Mutating a nanobody against an HD-GYP protein

The target is an HD-GYP domain-containing protein from Paenibacillus abyssi, possibly just one domain of the full protein.

Target sequence: MCNLQDLFFDYVLAFAKIINVRDPYTWSHSKNVAAYSYMIGELLGLNEEEKFNLYLGALLHDIGKAGVPESILNKNGRLSADEWVVMKEHTTIGYSLLRDEVQFNERGITDVVLHHHERFDGKGYPHGLKGDQLLLAARIVAVADGFDAMTTNRSYRYARDKCEAARELLHNAGTQYDPVIAQVFADYILNSKPVIHAALSHSY

Starting nanobody: QVQLVESGGGLVQAGGSLRLSCAASGFTFSSYHMAWYRQAPGKEREWVAAINPGGDITKYADSVKGRFTISRDNAKNTVYLQMNSLKPEDTAVYYCYVLVGRSYWGQGTQVTVSA

Here is the predicted structure of the unmutated complex.
Amino acid sequence: MCNLQDLFFDYVLAFAKIINVRDPYTWSHSKNVAAYSYMIGELLGLNEEEKFNLYLGALLHDIGKAGVPESILNKNGRLSADEWVVMKEHTTIGYSLLRDEVQFNERGITDVVLHHHERFDGKGYPHGLKGDQLLLAARIVAVADGFDAMTTNRSYRYARDKCEAARELLHNAGTQYDPVIAQVFADYILNSKPVIHAALSHSY
Amino acid sequence: QVQLVESGGGLVQAGGSLRLSCAASGFTFSSYHMAWYRQAPGKEREWVAAINPGGDITKYADSVKGRFTISRDNAKNTVYLQMNSLKPEDTAVYYCYVLVGRSYWGQGTQVTVSA
């Protein structure tokens, strides 16, 4: 008989792959963010259940993009102010998709989906939450999300781009990002080997 | 088991200096980033400064940059906040902070800056 945790993981993974149909970049990004988030959880000393829930929240963080019109989601060029309002709704759309499932709420997954674009300085969305009003998982995913966004737009200079991205995390520590979490992850990237394979080898 | 104990707070005139200390125990101090937060009456707690395990990477909130210096002594399991050019706006309870699986806070030390 399969472990209930393994069945739930397989369910969430299958569900999250729906993003891949509309936007393969978003699915690849979501996998990277989940791996980075898990690693940050390791560095911070989260227990196994907390890391598992963090991984799932990170995997699903952009699920609400399923409800964003394709003309906005895949637009070449700058979004207009009205289009940006719609794009920001992926946080609240994702929350609405998941909020009726008790397990997503209890595991803090809906909080990650809703708040992963909040800024540590309170200038984010959708609610402008500041500092420790943000739950730990949302603060972790925000760092991982920002890091992946900076490192997936490079086509061939992967290792150097990671160091530059880590320095950018440090530059925005205390404004966009939780200053302790940003420093923890940036220090890891700047001073050690990449452990992307280690995160994937944990079987999620 | 994690314990953070702040000291060094007090009353000081504007323009003055204070040095806060935080004695840490119950975790491997030298392996973790440390931070200072503060909370003025009726306000949300706000981040002040953070320092990496090695002590060579520090970050500061904009409101204290150039005036405050965070440091640590890993042999003494202690983190410090040197506060110079103090302003009445710096009046707050100052909290030592560490993330070790969850957030841990000290009990705080009062800093009062008179005009």
């Amino acid at each position: 008989m399969c472990n209930l945790q393994d069945l739930f993981f397989d369910y969430v993974l299958a569900f999250a792959k729906i993003i891949n149909v509309r936007d393969p970049y978003t699915w690849s990004h979501s996998k990277n963010v989940a791996a980075y988030s898990y690693m940050i959880g390791e560095l911070l000393g989260l227990n196994e259940e907390e890391k598992f829930n963090l991984y799932l929240g990170a995997l699903l963080h952009d699920i609400g993009k399923a409800g964003v019109p394709e003309s906005i989601l895949n637009k070449n060029g700058r979004l207009s102010a009205d289009e940006w309002v719609v794009m920001k709704e992926h946080t609240t759309i994702g929350y609405s998709l998941l909020r009726d499932e008790v397990q997503f709420n209890e595991r803090g997954i809906t909080d990650v989906v809703l708040h992963h674009h909040e800024r540590f300085d309170g200038k984010g969305y959708p609610h402008g939450l500041k500092g420790d009003q943000l739950l730990l998982a949302a603060r972790i995913v925000a760092v991982a999300d920002g890091f992946d966004a900076m490192t997936t737009n490079r086509s061939y200079r992967y290792a150097r781009d990671k160091c530059e991205a880590a320095r950018e995390l440090l530059h925005n520590a205390g404004t966009q990002y939780d200053p302790v979490i940003a420093q923890v992850f940036a220090d890891y990237i700047l001073n050690s080997k990449p452990v992307i394979h280690a995160a994937l080898s944990h079987s999620y | 088991q994690v314990q953070l104990v702040e000291s060094g707070g007090g009353l000081v005139q504007a323009g003055g200096s204070l040095r806060l200390s935080c004695a840490a125990s119950g975790f491997t101090f030298s392996s973790y980033h440390m931070a200072w937060y503060r909370q003025a009456p009726g306000k949300e707690r706000e981040w002040v400064a953070a320092i990496n395990p090695g002590g060579d990477i520090t970050k500061y909130a904009d409101s204290v940059k150039g005036r405050f210096t965070i440091s640590r002594d890993n042999a003494k399991n202690t983190v410090y906040l040197q506060m110079n050019s103090l302003k009445p706006e710096d009046t707050a309870v100052y909290y030592c902070y560490v993330l070790v699986g969850r957030s841990y806070w000290g009990q705080g030390t009062q800093v009062t800056v008179s005009a």

The site combines helices and loops, with nonpolar target residues such as Leu44, Leu136 and Val180 alongside polar ones such as Arg139, Gln183 and Asp187. Numbering runs sequentially along each chain and follows no antibody scheme. All structures and outcomes here are computed, and experiments might disagree. Each candidate is compared with the parent sequence, the best design up to that point, and every mutation is in the nanobody.

1. What do His33Thr in CDR1 and Ser103Asp in CDR3 do together? Result: predicted binding is stronger. Ser103 has no stable contact, whereas Asp103 forms a salt bridge with target Arg139. Thr33 rests on target Val180, giving up the histidine's contacts with Gln183, Val184 and Asp187, and nanobody Lys59 stops packing against Gln183. The charge pair is a plausible source of the gain, though this candidate cannot separate the mutations. Both carry forward.

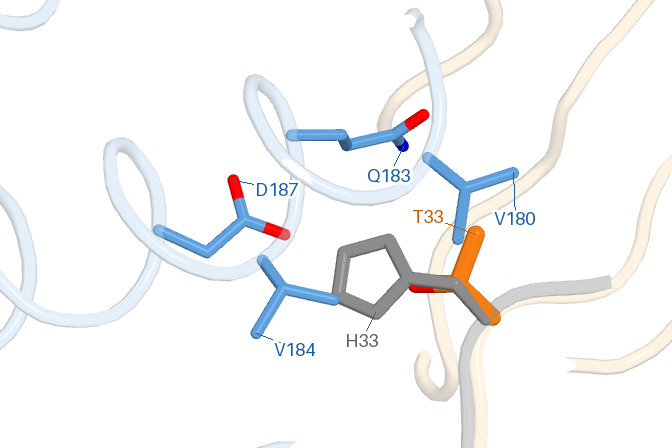
His33Thr near Val180, Gln183, Val184 and Asp187, with the old side chain gray, the new one orange and target residues blue. Dashes in these pictures mark polar contacts in a single prediction; the description keeps to bonds found in a majority of the models.

2. How does Asn52Tyr in CDR2 fare alongside Leu99Pro in CDR3? Result: the predicted effect is strongly negative. No reliable bound structure emerges. In the parent, Asn52 only grazes target Gln183 and Asp187, while Leu99 sits against Leu44, Leu136, Val180 and Ile181. Proline could spoil that hydrophobic packing, or tyrosine could crowd its neighbors.

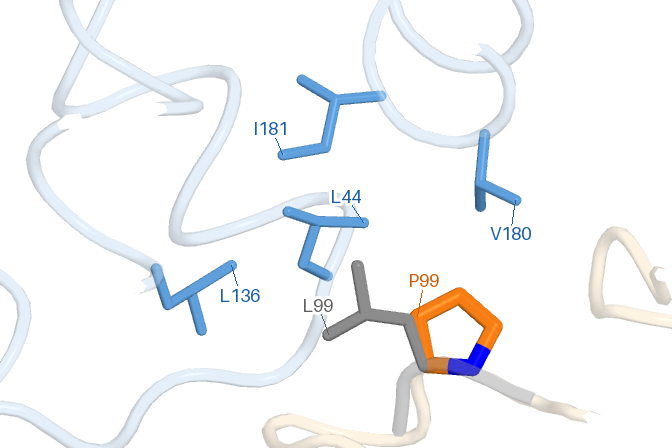
Leu99Pro overlaid on the parent pose, with target Leu44, Leu136, Val180 and Ile181.

3. What does Asn52Gln do? Result: this candidate is expected to be a much weaker binder. Yet the longer amide turns glancing contacts into packing against target Gln183 and Asp187, plus a hydrogen bond to Asp187. These contacts do not explain the loss, so Asn52 stays despite making fewer.

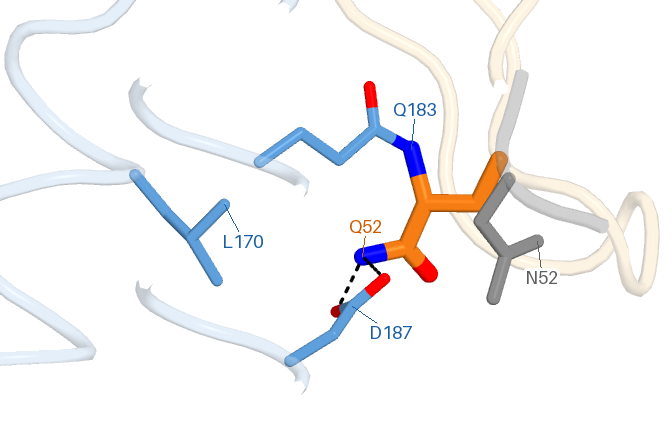
Asn52Gln beside target Leu170, Gln183 and Asp187.

4. What follows from Tyr32Arg in CDR1? Result: the mutation is expected to enhance affinity. Tyr32 has no lasting hold on the target, but Arg32 hydrogen-bonds to the backbone of target Leu43. Its long, flexible side chain probably brings a donor within reach of a carbonyl there. Arg32 joins the parent sequence.

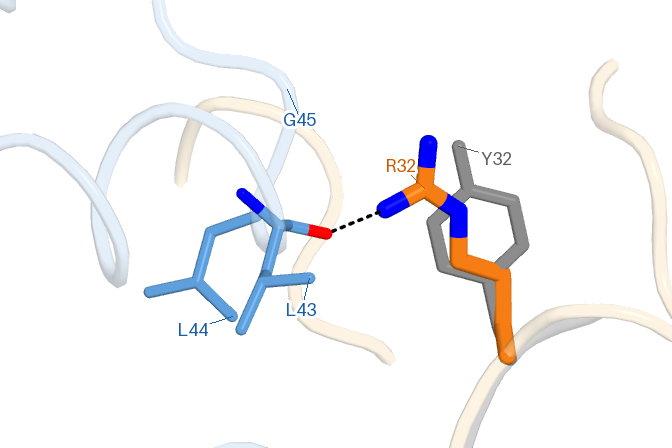
Tyr32Arg beside target Leu43, Leu44 and Gly45.

5. What happens with Gly101Ile and Asp103Thr, both in CDR3? Result: predicted binding is far weaker. The candidate finds no convincing pose. In the parent, Gly101 makes a backbone-to-backbone hydrogen bond with target Leu44, and Asp103 pairs with Arg139. Threonine lacks the charge for that pairing, and branched isoleucine may strain the loop, so either could be responsible.

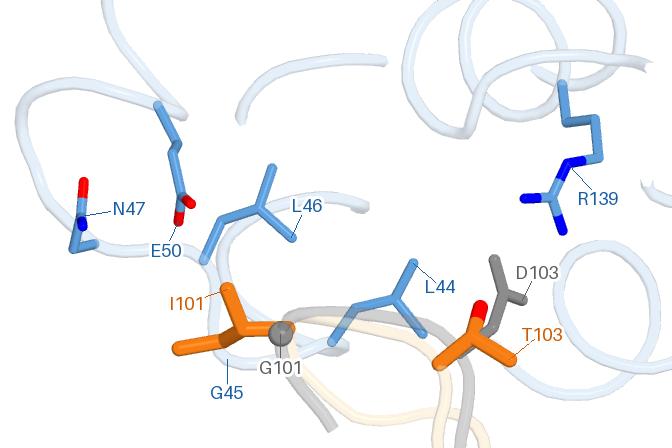
Gly101Ile and Asp103Thr overlaid on the parent pose, near target Leu44, Gly45, Glu50 and Arg139.

6. What about Thr33His, which restores the starting residue? Result: predicted binding is essentially unchanged. Histidine trades threonine's contact with target Val180 for Gln183 and Val184, while nanobody Ile57 loses its packing and backbone hydrogen bond with Gln183. This suggests that Asp103 supplied most of the first candidate's gain, although Arg32 has been added since. The parent keeps Thr33.

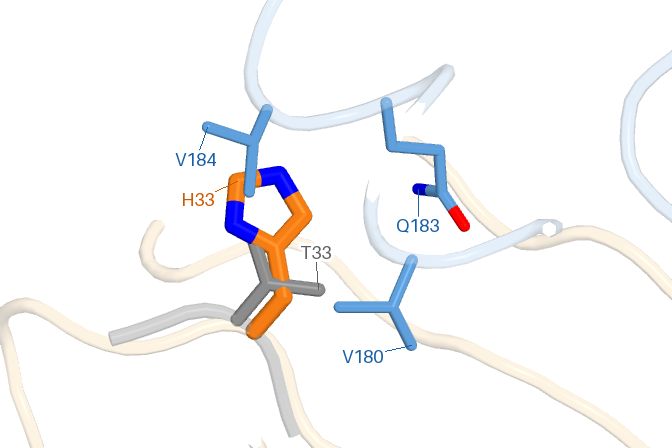
Thr33His beside target Val180, Gln183 and Val184.

7. How does Gly101Arg compare with the parent? Result: the predicted effect is neutral. Arg101 preserves the backbone hydrogen bond to target Leu44, lies against Gly45 and Glu50, and forms a salt bridge with Glu50. The cost of ordering and desolvating a long side chain may cancel those additions. Gly101 remains, though glycine is evidently not essential.

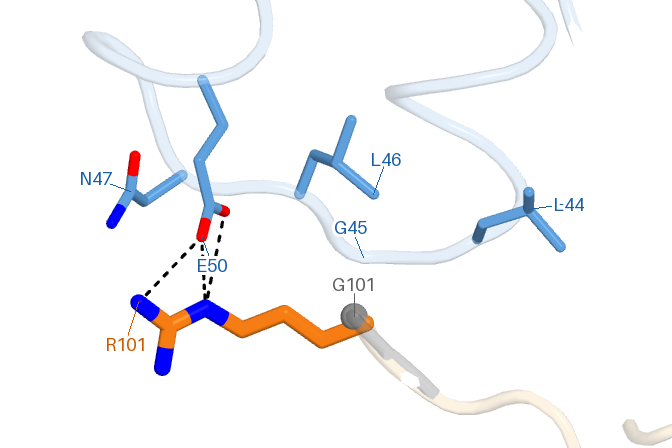
Gly101Arg near target Leu44, Gly45 and Glu50.

8. Does Pro53Leu in CDR2 matter? Result: affinity is expected to stay about level. Both residues merely brush target Asp187, which offers little to a nonpolar side chain. Pro53 stays.

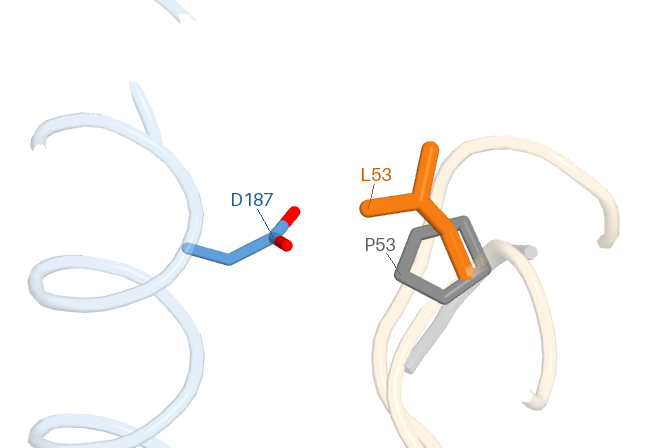
Pro53Leu beside target Asp187.

9. What is the effect of Asp103Trp? Result: it is expected to reduce affinity sharply. The salt bridge with target Arg139 disappears, and tryptophan makes only faint contact with Leu136. Elsewhere, nanobody Tyr37 loses target Phe120, Arg45 loses its salt bridge with Asp132, and Leu99 loses Ile181. The bulky ring probably shifts the binder as well as removing a useful charge.

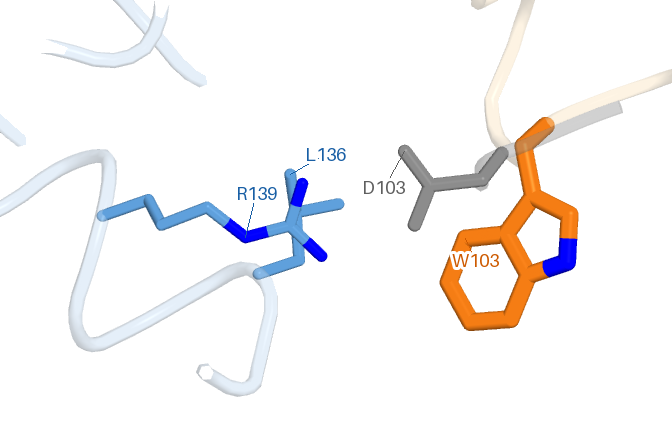
Asp103Trp near target Leu136 and Arg139.

10. How do Ala35Met in CDR1 and Leu99Phe fare as a pair? Result: a much weaker binder is expected. No dependable complex is obtained. Ala35 lies just within reach of target Val180, which also belongs to the hydrophobic patch under Leu99. Both replacements are larger and could overfill this region, but their effects cannot be told apart.

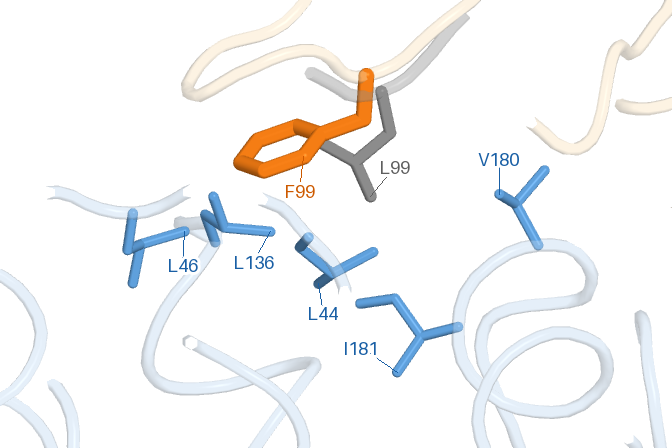
Leu99Phe overlaid on the parent pose, with target Leu44, Leu136, Val180 and Ile181.

11. What comes of combining Leu99Trp with Gly101Trp? Result: the predicted effect is heavily negative. The binding pose becomes uncertain. Both original residues contact target Leu44, one through its side chain and one through its backbone, and two large rings may not fit so close together.

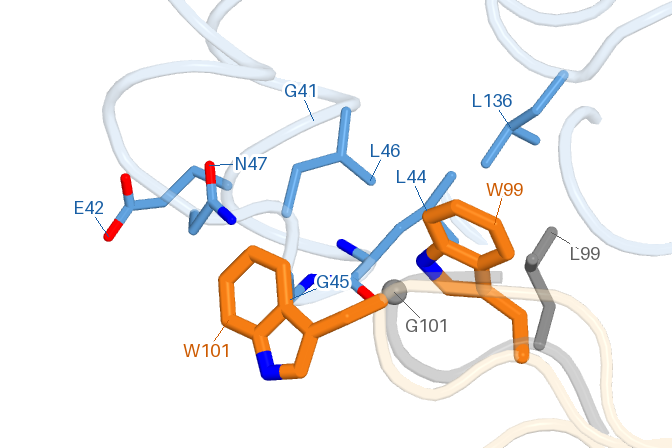
Leu99Trp and Gly101Trp overlaid on the parent pose, near target Leu44, Gly45, Leu46 and Leu136.

12. What does Thr58Gln in CDR2 change? Result: predicted binding is about the same. Like threonine, glutamine only skims target Gln183, so its extra reach finds no new partner. Thr58 is retained.

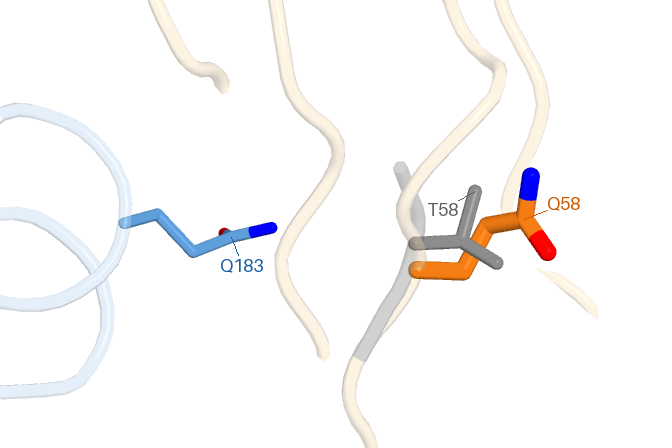
Thr58Gln beside target Gln183.

13. What does Leu99Trp do alone? Result: predicted binding is much weaker. Again there is no trustworthy pose, so this mutation could by itself account for the double tryptophan outcome. The patch formed by target Leu44, Leu136, Val180 and Ile181 seems to accommodate leucine but not a broad, rigid ring, however hydrophobic.

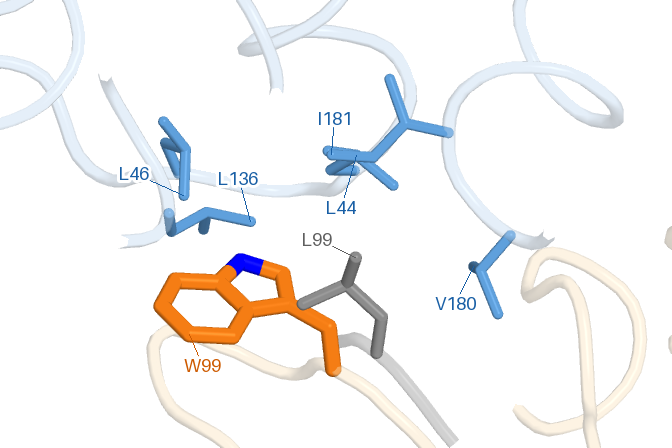
Leu99Trp with target Leu44, Leu46, Leu136, Val180 and Ile181.

14. How does the CDR2 pair Ala50His and Asn52His perform? Result: it is expected to reduce affinity greatly. The candidate has no well-defined placement. In the current parent, Ala50 grazes target Gln183 and Asn52 packs against it. Two rings may crowd that helix, consistent with the other enlargements of position 52, though neither histidine is tested alone.

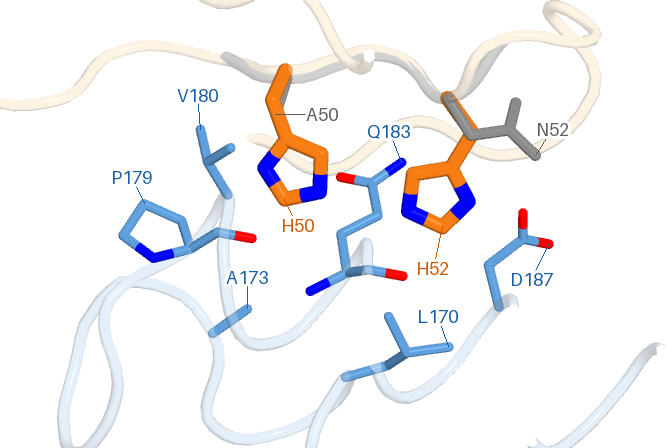
Ala50His and Asn52His overlaid on the parent pose, near target Pro179, Val180, Gln183 and Asp187.

15. What about Ala50Ser? Result: no real change in affinity is predicted. The hydroxyl turns a marginal contact into a hydrogen bond with target Gln183, but that bond may simply replace one to water. The parent keeps Ala50.

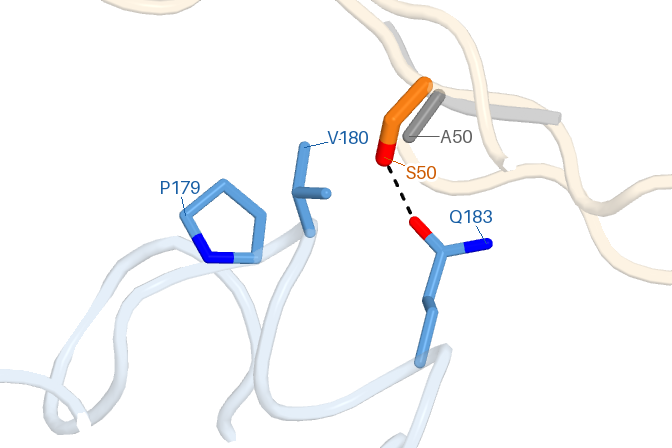
Ala50Ser near target Pro179, Val180 and Gln183.

16. What happens when Ile57Leu in CDR2 accompanies Leu99Ile? Result: this candidate is expected to be a stronger binder. Leu57 keeps the packing and backbone hydrogen bond with target Gln183 and also reaches Leu170 and Asp187. Ile99 touches the same hydrophobic residues as Leu99, and nanobody Thr33 gains target Val184. Moving the branch points may improve fit without adding bulk, but neither mutation can be credited separately. Both are kept.

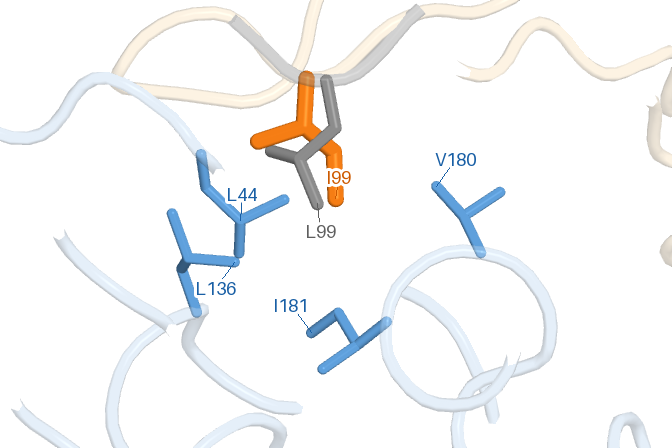
Leu99Ile with target Leu44, Leu136, Val180 and Ile181.

That candidate is the best overall, carrying Tyr32Arg, His33Thr, Ile57Leu, Leu99Ile and Ser103Asp. Its predicted binding is far stronger than the starting nanobody's, and its interface is modelled with confidence.

Final sequence: QVQLVESGGGLVQAGGSLRLSCAASGFTFSSRTMAWYRQAPGKEREWVAAINPGGDLTKYADSVKGRFTISRDNAKNTVYLQMNSLKPEDTAVYYCYVIVGRDYWGQGTQVTVSA

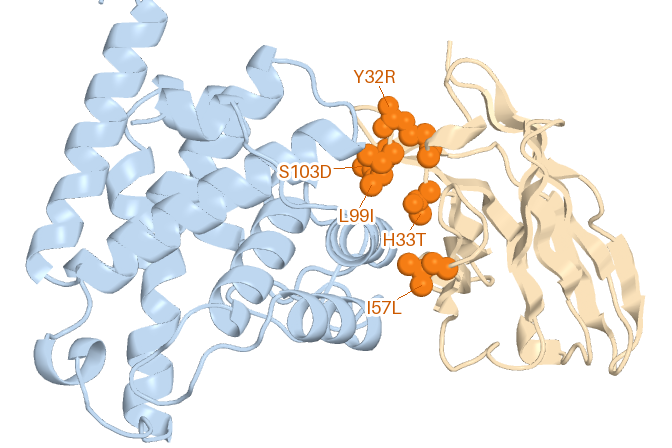
The final complex, with the target pale blue, the nanobody pale orange and side chains that differ from the start as orange spheres.

What does this target want from a binder? The predictions favor isoleucine or leucine at nanobody position 99, against target Leu44, Leu136, Val180 and Ile181. Around that center, they favor aspartate at 103 for target Arg139, arginine at 32 for the backbone of Leu43 and Leu44, and a backbone at 101 that can bond to Leu44. Along the target helix bearing Gln183 and Asp187, they favor asparagine at 52 and, in combination with Ile99, leucine at 57.

The final model also uses unmutated nanobody residues: Tyr37 and Trp47 on target Phe120, Arg45 and Trp105 at Asp132, Lys59 at Leu170, and Tyr97 at Arg139 and Val180. Positions 33, 50, 53, 58 and 101 each tolerate an alternative without predicted gain. The predictions argue against tryptophan at 99 or 103, against enlarging position 52, and against assuming that an extra hydrogen bond or salt bridge will improve a design.